# Point mutations in a nanobody against a Streptomyces protein

Target sequence: MRIRATVAAVTGALALSALAVPAAQADGGFGDTRITKVVVDGDNKVSVGISSPKTITVSVTATDDSGILGAEEFSLEGPDYGYFSTGKPTCKASSSTTSTCTASVLVDPKVDMLSNANAGTWYVSAWIDAKDDDYIWKDKAGSFQFQRASQLTVNASPEPVKKGRTITVTGKLSRANWETLKYAGYTNQSVNLQFRKKDSNTYSTLKTIKSNSTGNLSTTVTASTDGYFRYSFAGTTTTPAINAAGDFVDVQ

Starting nanobody (VHH) sequence: QVKLEESGGGLVQAGGSLRLSCAASERLPSTYLVAWFRQAPGAEREFVAVIKLRGGKTYYADSVKGRFTISRDNAKVTVYLQMNNLKREDTAVYFCAVKTSNGVLGKEEGYDYWGQGTQVTVSS

The predicted pose of the binder on its target:
Amino acid sequence: MRIRATVAAVTGALALSALAVPAAQADGGFGDTRITKVVVDGDNKVSVGISSPKTITVSVTATDDSGILGAEEFSLEGPDYGYFSTGKPTCKASSSTTSTCTASVLVDPKVDMLSNANAGTWYVSAWIDAKDDDYIWKDKAGSFQFQRASQLTVNASPEPVKKGRTITVTGKLSRANWETLKYAGYTNQSVNLQFRKKDSNTYSTLKTIKSNSTGNLSTTVTASTDGYFRYSFAGTTTTPAINAAGDFVDVQ
Amino acid sequence: QVKLEESGGGLVQAGGSLRLSCAASERLPSTYLVAWFRQAPGAEREFVAVIKLRGGKTYYADSVKGRFTISRDNAKVTVYLQMNNLKREDTAVYFCAVKTSNGVLGKEEGYDYWGQGTQVTVSS
């Protein structure tokens, strides 16, 4: 008689009796558990290229008067339905009240089906349990930038060059395209042309130019003295800052 | 090993409403996500909505925002898709899916368990 309750009846009847109300996406908690710090990869920036897997490491510091028992897997959530869950965190106490819980997740651009629209600001969701059964849940406990890895080149020519003559400085700004798994030119971005004298450690900006429709950079300067030219890109929320290696020009 | 069964599909006039249900064969861990995808004839399967079982956070495809609502019961056995103001372009087979792994929420390849689908037909 108990078996005559069919699997279909269980699914259909239970659904009929329990119309779920959409749960609020709000923080929650009980007691005095608090999250005091969240760090992703040390500097809250993650850069992913087109080939090599990247390990994201998340550290969440929390306090409770009873001490911290543990944490659930952290969630990393970003634009265009971006989502990763870490492994189970390991918590290490720094005092009787305070622990840092750390977990990692592997992001593989060849496997995880990233889109370019996944780049930008991502958030860490965290659930922390205290030893006295207090807890905290924060949907946006911390944030980080999830970025398309950048590349930047420079070439200054001719060299050697006579003082007063024109140097043409070319280059290319590109970033990972996760949909094609190739680097593609990063267009219409402000890039600084910088120079340092041969015997100086300090670059200064000579001018700012825009990358063209294919990510290419080209401008001219007048030769003055021996030194190094480079392009410098300040970055965006979706693409890391980068400096090209200096290119020496011998001015005669 | 998780089995999913969709129900509540059918024929409905444009502007009407339907409520789909997705029943799991067992209680799902709170770290799992449950999504709805749909496939119109001759089209690729496309993302509709997803809910995190922990905390109940939801995400929607732009084409359904404001019209569709995904929800769950507190036992985490049944997930619902309330579809309001239905349009002809909503005609599709609707699939329930469960995500246990990492990856992007809107890509079908990231989902580990799938239901058989339920037909929704929106007539003018």
């Amino acid at each position: 008689m108990r078996i005559r309750a069919t699997v279909a009846a269980v699914t259909g009847a239970l659904a009929l009796s329990a119309l779920a109300v959409p749960a609020a996406q709000a923080d929650g908690g009980f007691g005095d558990t608090r999250i005091t710090k969240v760090v992703v990869d040390g500097d809250n920036k993650v850069s992913v290229g087109i080939s090599s897997p990247k390990t994201i490491t998340v550290s969440v510091t929390a306090t409770d008067d009873s001490g911290i028992l543990g944490a659930e897997e952290f969630s990393l959530e970003g634009p265009d339905y971006g989502y990763f869950s870490t492994g189970k965190p390991t918590c290490k106490a720094s005092s009787s009240t305070t622990s840092t819980c750390t977990a990692s997740v592997l992001v593989d651009p060849k496997v995880d089906m990233l889109s370019n629209a996944n780049a930008g600001t991502w958030y860490v969701s965290a659930w922390i349990d205290a030893k006295d059964d207090d807890y905290i849940w924060k949907d946006k406990a911390g944030s980080f930038q999830f970025q398309r890895a950048s590349q930047l080149t420079v070439n200054a020519s001719p060299e050697p060059v006579k003082k007063g003559r024109t140097i043409t400085v070319t280059g290319k700004l590109s970033r990972a395209n996760w949909e094609t798994l190739k680097y593609a030119g990063y267009t219409n971005q402000s890039v600084n042309l910088q120079f340092r004298k041969k015997d100086s450690n300090t670059y200064s900006t000579l001018k700012t130019i825009k990358s063209n429709s294919t990510g290419n950079l080209s401008t001219t300067v007048t030769a003055s003295t021996d030194g190094y030219f480079r392009y410098s890109f300040a970055g965006t929320t979706t693409t890391p800052a980068i400096n090209a290696a200096g290119d020496f020009v011998d001015v005669q | 090993q998780v089995k999913l069964e969709e129900s509540g599909g059918g024929l409905v006039q444009a502007g009407g409403s339907l409520r789909l249900s997705c029943a799991a064969s067992e209680r799902l861990p709170s770290t799992y996500l449950v999504a709805w995808f749909r496939q119109a004839p001759g089209a690729e399967r496309e993302f509709v909505a997803v809910i995190k079982l922990r905390g109940g956070k939801t995400y929607y495809a732009d084409s359904v925002k404001g019209r569709f609502t995904i929800s769950r019961d507190n036992a985490k056995v049944t997930v619902y898709l309330q579809m309001n103001n239905l349009k002809r372009e909503d005609t599709a087979v609707y699939f329930c899916a469960v995500k246990t792994s990492n990856g992007v929420l809107g890509k079908e390849e990231g989902y580990d368990y799938w239901g058989q689908g339920t037909q929704v037909t929106v007539s003018s």

The target was a Streptomyces protein annotated as sarcoplasmic reticulum histidine-rich calcium-binding protein, or possibly one domain of it. The site lay across several of its strands and their adjoining loops. It included acidic residues (Glu72, Glu73, Glu77, Asp80, Asp139), aromatic ones (Tyr81, Tyr83, Phe84, Trp127, Trp137), and Gln25, Ser75, Ser85 and Met113.

All structures and binding outcomes described here were computed, and none was measured. Residues were numbered sequentially along each chain, without an antibody numbering scheme. Each design added one binder mutation to the running best, initially the starting nanobody, for which no binding pose could be predicted with confidence.

## 1. G110L in CDR3

With G110L, the binder was predicted to bind the target far more tightly. A defined complex emerged, in which the new Leu110 rested against target Met113. Glycine has no side chain to bury, whereas leucine suits the flexible, nonpolar side chain of methionine. This hydrophobic contact may have helped anchor the loop. G110L was carried forward.

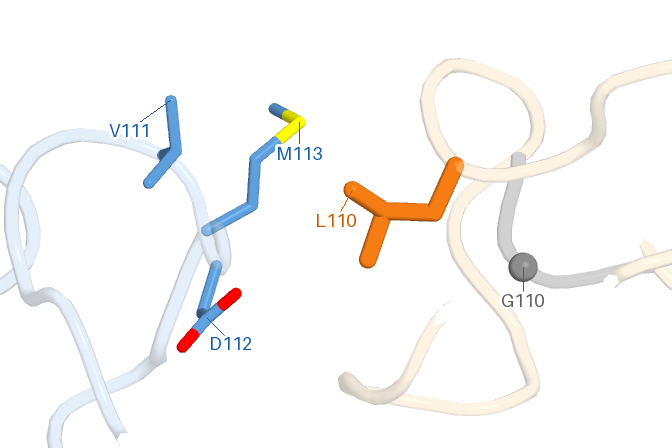
G110L near target Val111, Asp112 and Met113, with the old residue in gray, the new side chain in orange and target residues in blue. Only one of the repeated predictions is pictured each time, with dashes for its possible hydrogen bonds; the description keeps to bonds found in a majority of the models.

## 2. G55H in CDR2

The G55H mutant looked like an improvement in predicted binding. Gly55 had made no consistent contact, whereas His55 lay against target Trp127 and hydrogen-bonded through its backbone to target Gln25. The pose shifted, and binder Lys52 exchanged a salt bridge with target Glu77 for a hydrogen bond to target Tyr83. Placing a ring against tryptophan plausibly contributed to the gain. G55H was retained.

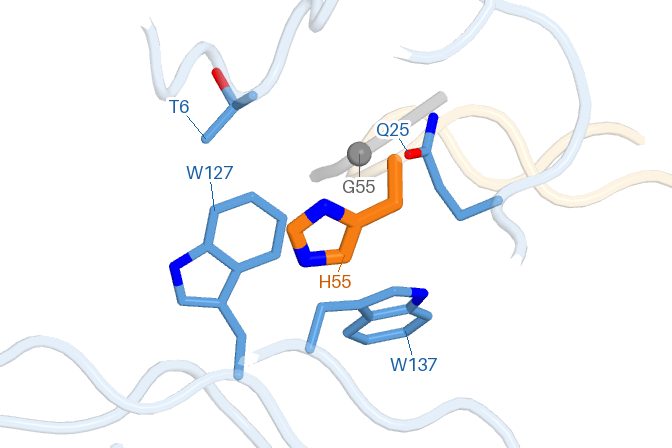
G55H with target Gln25, Trp127 and Trp137.

## 3. H55Y in CDR2

The H55Y variant was a stronger predicted binder than the running best. Tyr55 gave up the backbone bond to target Gln25 but kept the contact with Trp127 and reached Trp137 and Glu72 as well. The larger ring probably covered this aromatic patch more fully. As the pose shifted, binder Lys52 also gained a salt bridge with target Glu73, and binder Arg54 settled against the same glutamate. Tyr55 replaced histidine in the running best.

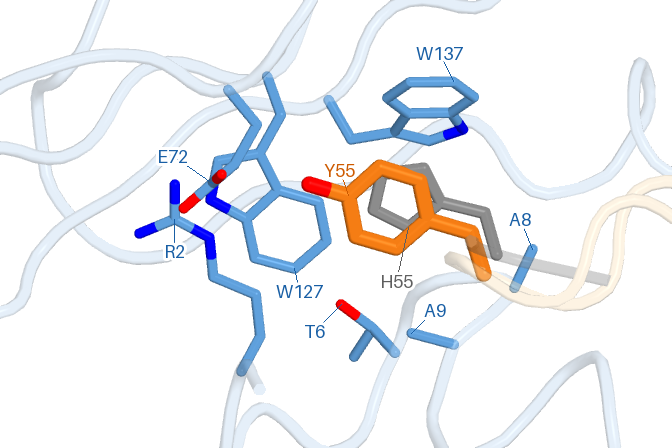
H55Y with target Glu72, Trp127 and Trp137.

## 4. K52L in CDR2

Set against the running best, K52L fell far behind in predicted binding. Lys52 had formed a salt bridge with target Glu73 and hydrogen bonds to Ser75 and Tyr83. Leucine, with neither a charge nor a side-chain donor, only touched Tyr83. The pose moved, and binder Arg54 no longer packed against target Glu72. Nonpolar contact seemed a poor substitute for the polar network, and Lys52 was kept.

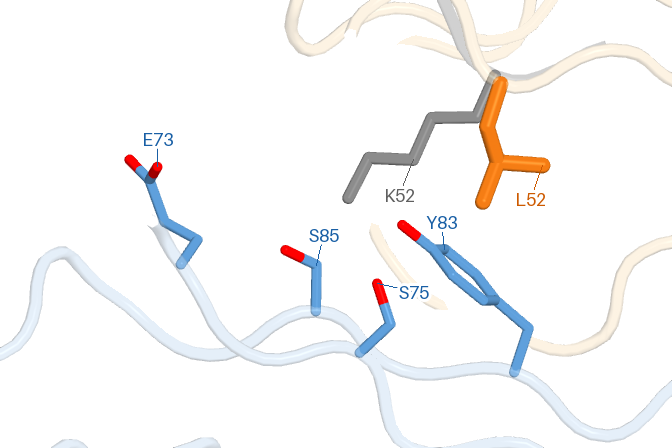
K52L with target Glu73, Ser75 and Tyr83.

## 5. K57E in CDR2

The modeled complex suggested that K57E greatly loosened binding. Lys57 had formed salt bridges with target Glu77 and Asp139, whereas the glutamate merely grazed Ser75. Reversing the charge probably turned attraction into repulsion at this acidic patch. In the shifted pose, binder Lys52 also lost its salt bridge with target Glu73, and binder Arg54 its packing against Glu72. The mutation was discarded.

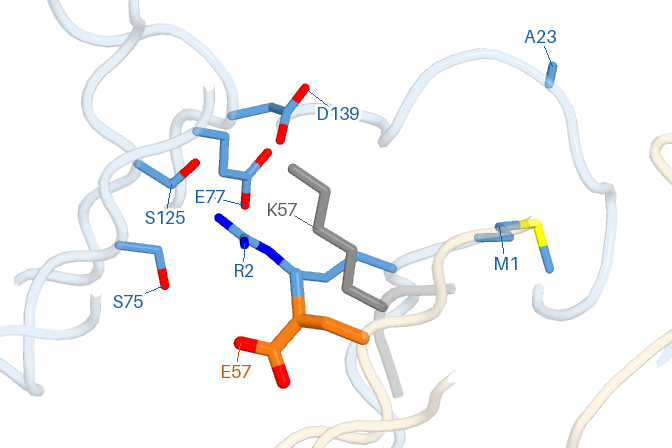
K57E with target Ser75, Glu77 and Asp139.

## 6. R54N in CDR2

The R54N variant's predicted binding fell well short of the running best. Arg54 had lain along target Glu72 and Glu73 and formed salt bridges with both. The shorter, neutral asparagine made no lasting contact, the pose changed, and the bridge from binder Lys52 to target Glu73 disappeared too. The glutamate pair appeared to call for reach and positive charge, and Arg54 stayed.

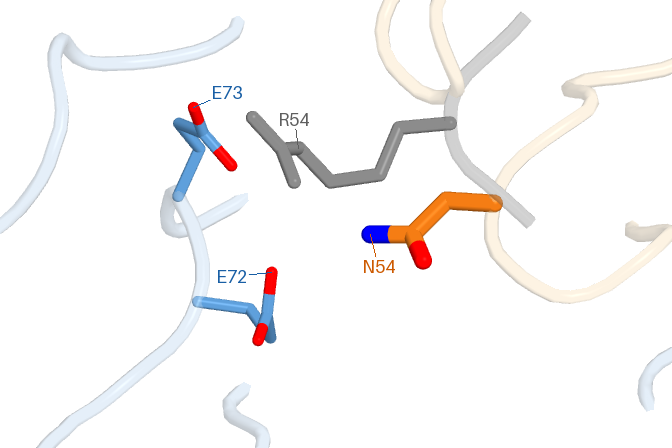
R54N with target Glu72 and Glu73.

## 7. N102I in CDR3

With N102I, the binder was expected to bind much less tightly. Asn102 had sat against target Phe84 and Ser85 and hydrogen-bonded to the Ser85 backbone. With isoleucine, no reliable pose was obtained, so its contacts could not be assessed. A hydrocarbon side chain cannot make that hydrogen bond, which may have explained the loss. The mutation was not adopted.

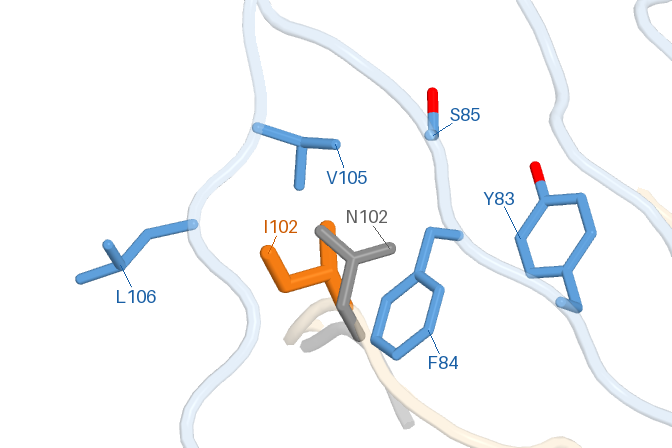
N102I with target Phe84, Ser85 and Val105.

## 8. N102Y in CDR3

The N102Y mutant looked like a large step backward in predicted binding. Again the model could not place the binder with confidence. Tyrosine can hydrogen-bond, but its hydroxyl lies at the far end of a bulky ring, and it probably could not reproduce the short link from asparagine to the backbone of target Ser85. Asn102 remained.

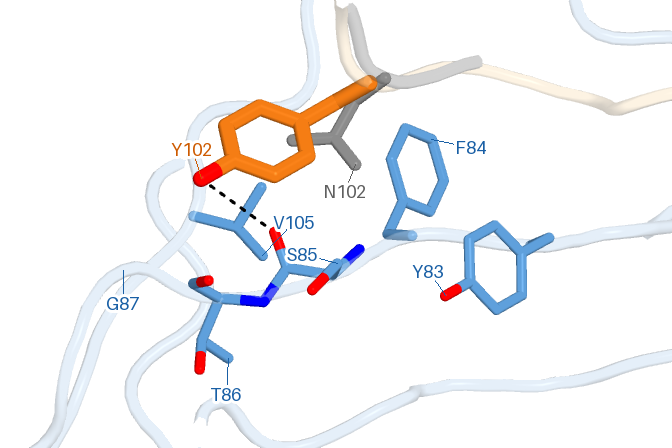
N102Y with target Tyr83, Phe84, Ser85 and Val105.

## 9. K52R in CDR2

The K52R variant was a much weaker predicted binder than the running best. Arginine preserved the charge and the hydrogen bond to target Ser75, but it bridged to Glu77 instead of Glu73 and touched Tyr83 without hydrogen-bonding to it. Positive charge alone thus seemed insufficient, and the compact amino group of lysine may have fitted these partners better than a broad guanidinium group. Lys52 was retained.

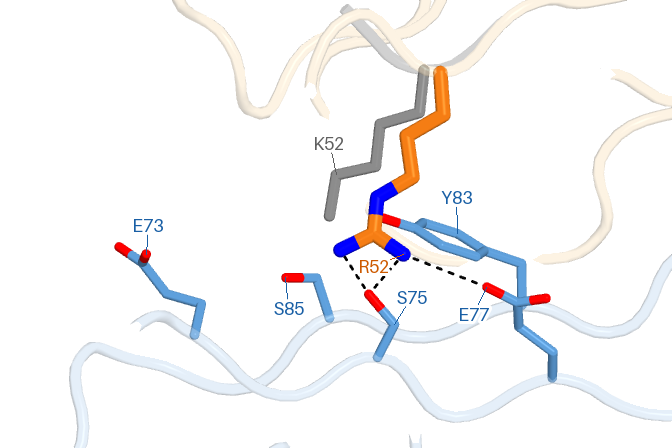
K52R with target Glu73, Ser75, Glu77 and Tyr83.

## 10. Y59N in CDR2

Measured against the running best only by prediction, Y59N bound far less well. Tyr59 had both packed against and hydrogen-bonded to target Glu77, which asparagine, probably too short, scarcely reached. The pose shifted, and binder Lys52 lost its links to target Glu73 and Ser75. A new hydrogen bond from binder Tyr55 to the target Glu73 backbone apparently did not compensate. Y59N was dropped.

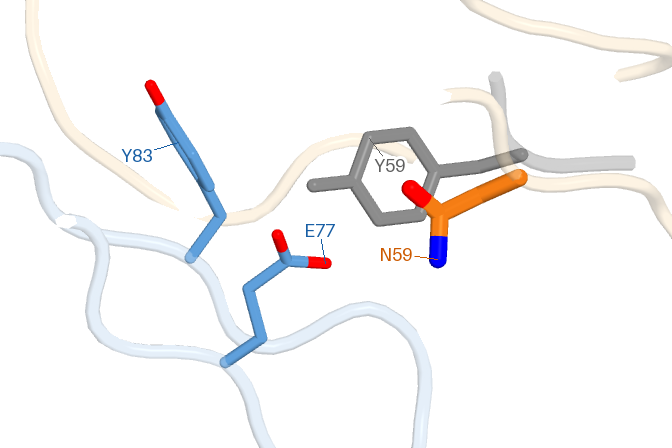
Y59N with target Glu77 and Tyr83.

## 11. L105M in CDR3

The modeled complex indicated that L105M loosened binding substantially. Like leucine, methionine lay against target Tyr81 and Tyr83 and made a main-chain hydrogen bond with Tyr81, so the local contacts did not explain the result. The pose did shift, however, and binder Lys52 lost its salt bridge with target Glu73, suggesting an indirect effect. Leu105 was kept.

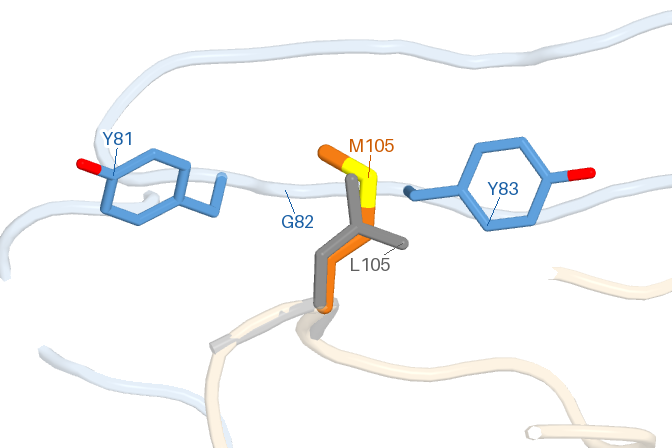
L105M with target Tyr81, Gly82 and Tyr83.

## 12. V104N in CDR3

The V104N variant's predicted binding surpassed that of the running best. Val104 had contacted target Leu114. Asn104 instead hydrogen-bonded to the backbone of target Asp80 and lay against Tyr81. An amide can satisfy exposed backbone groups in a loop as valine cannot, and this probably outweighed the lost hydrophobic contact. V104N joined Leu110 and Tyr55 in the running best.

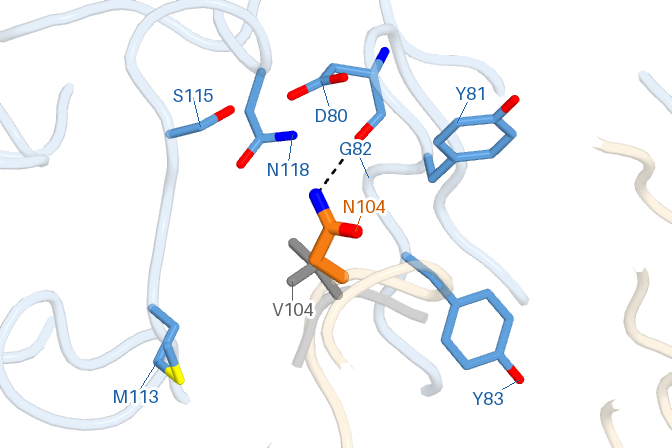
V104N with target Asp80, Tyr81 and Met113.

## 13. L110I in CDR3

With L110I, the binder appeared in the model to bind less tightly. Both isomers touched target Met113, but the contacts of nearby binder residues changed. Asn104 gained a main-chain hydrogen bond with target Asp112 while losing its packing against Tyr81, and Asn102 no longer packed against target Ser85. Branching closer to the backbone may have altered how CDR3 sat. Leu110 stayed.

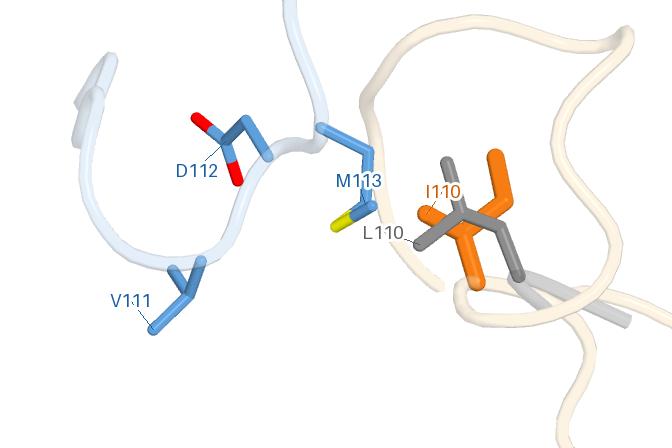
L110I with target Val111, Asp112 and Met113.

## 14. T58Q in CDR2

The T58Q mutant looked about even with the running best in predicted binding. Thr58 had hydrogen-bonded to target Gln25 through both its backbone and its side chain, and glutamine preserved only the backbone bond. The side-chain bond therefore seemed to contribute little. With no clear gain, the mutation was not carried forward.

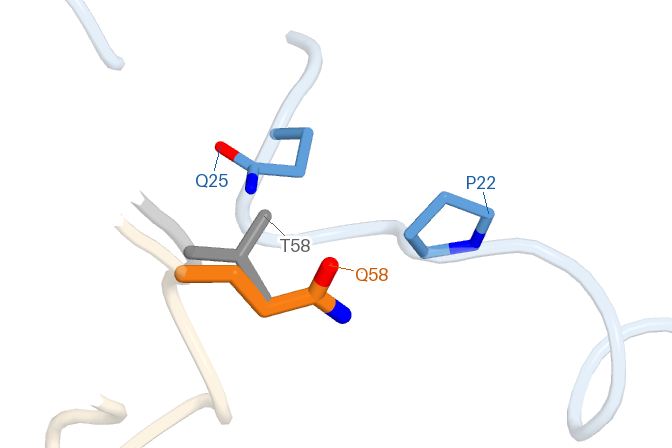
T58Q with target Pro22 and Gln25.

## 15. N102T in CDR3

The N102T variant was essentially no different from the running best in predicted binding. Although the pose shifted, threonine kept the hydrogen bond to the target Ser85 backbone and the contact with Phe84, while packing against Val105 in place of Ser85. A small hydroxyl-bearing side chain could apparently do the work of the amide. Asn102 remained in the running best.

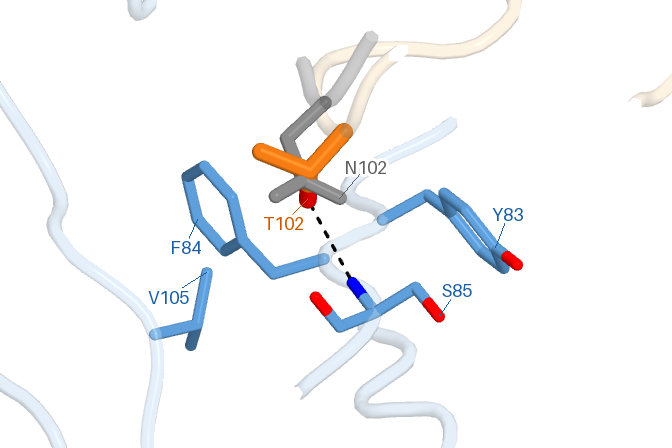
N102T with target Phe84, Ser85 and Val105.

## 16. K52T in CDR2

Compared with the running best, K52T underperformed in predicted binding. The short, neutral threonine touched target Tyr83 but made none of lysine's polar contacts with Glu73, Ser75 and Tyr83. Elsewhere, binder Leu105 gained packing against target Tyr81, and binder Asn102 lost it against Ser85. Leucine, arginine and threonine at position 52 all lacked the Glu73 salt bridge and the Tyr83 hydrogen bond, a plausible common cause of their losses. Lys52 was kept.

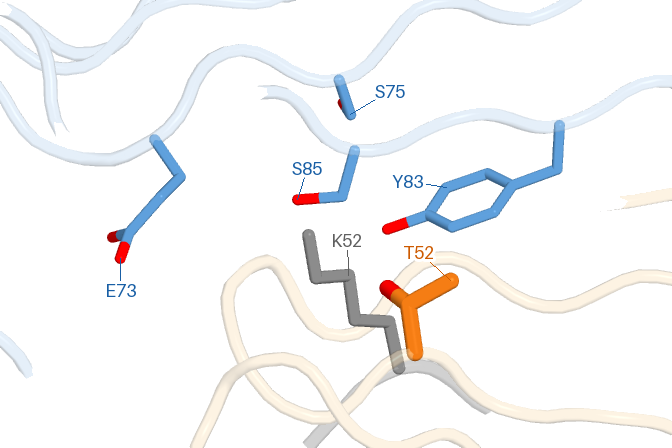
K52T with target Glu73, Ser75 and Tyr83.

## 17. N102L in CDR3

The modeled complex suggested that N102L weakened binding sharply. Leucine fitted against target Phe84, Ser85 and Val105 but could not hydrogen-bond to the Ser85 backbone. Binder Lys52 also lost its salt bridge with target Glu73, and binder Arg54 its packing there, although binder Leu105 gained contact with target Tyr81. Together with the threonine result, this implied that the hydrogen bond mattered more than added nonpolar surface. N102L was discarded.

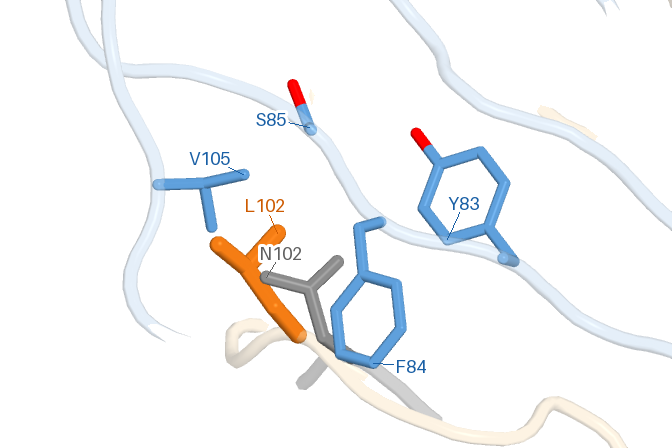
N102L with target Phe84, Ser85 and Val105.

## The best design and what the predictions favored

The best design overall was design 12, which differed from the starting nanobody by G55Y, V104N and G110L. It had a confidently modeled interface and far stronger predicted binding than the start.

Final sequence: QVKLEESGGGLVQAGGSLRLSCAASERLPSTYLVAWFRQAPGAEREFVAVIKLRYGKTYYADSVKGRFTISRDNAKVTVYLQMNNLKREDTAVYFCAVKTSNGNLGKEELYDYWGQGTQVTVSS

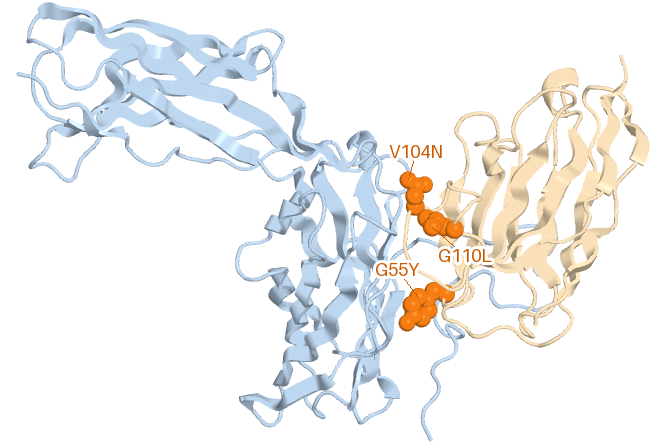
The whole final complex, with the target in pale blue, the binder in pale orange and the side chains that differed from the start as orange spheres.

In CDR2, the predictions favored positive side chains matched to the target's acidic residues: Lys52 for Glu73, Arg54 for Glu72 and Glu73, and Lys57 for Glu77 and Asp139. They also favored tyrosine at binder position 55, against target Trp127 and Trp137, and at position 59, against target Glu77. Binder position 58 tolerated glutamine, which kept the backbone bond to target Gln25.

In CDR3, the backbones of binder Gly103 and Leu105 paired with those of target Tyr83 and Tyr81. Around them, the predictions favored small polar side chains that bonded to the target backbone: asparagine or threonine at position 102 for Ser85, and asparagine at position 104 for Asp80. Leucine was preferred at binder position 105, beside target Tyr83, and at position 110, beside target Met113.

The predictions argued against removing or reversing the CDR2 charges, shortening binder Tyr59, or placing a nonpolar or bulky residue at binder position 102. Even the conservative exchanges K52R, L105M and L110I reduced predicted binding, suggesting that this target required the right side-chain shape as well as the right chemistry.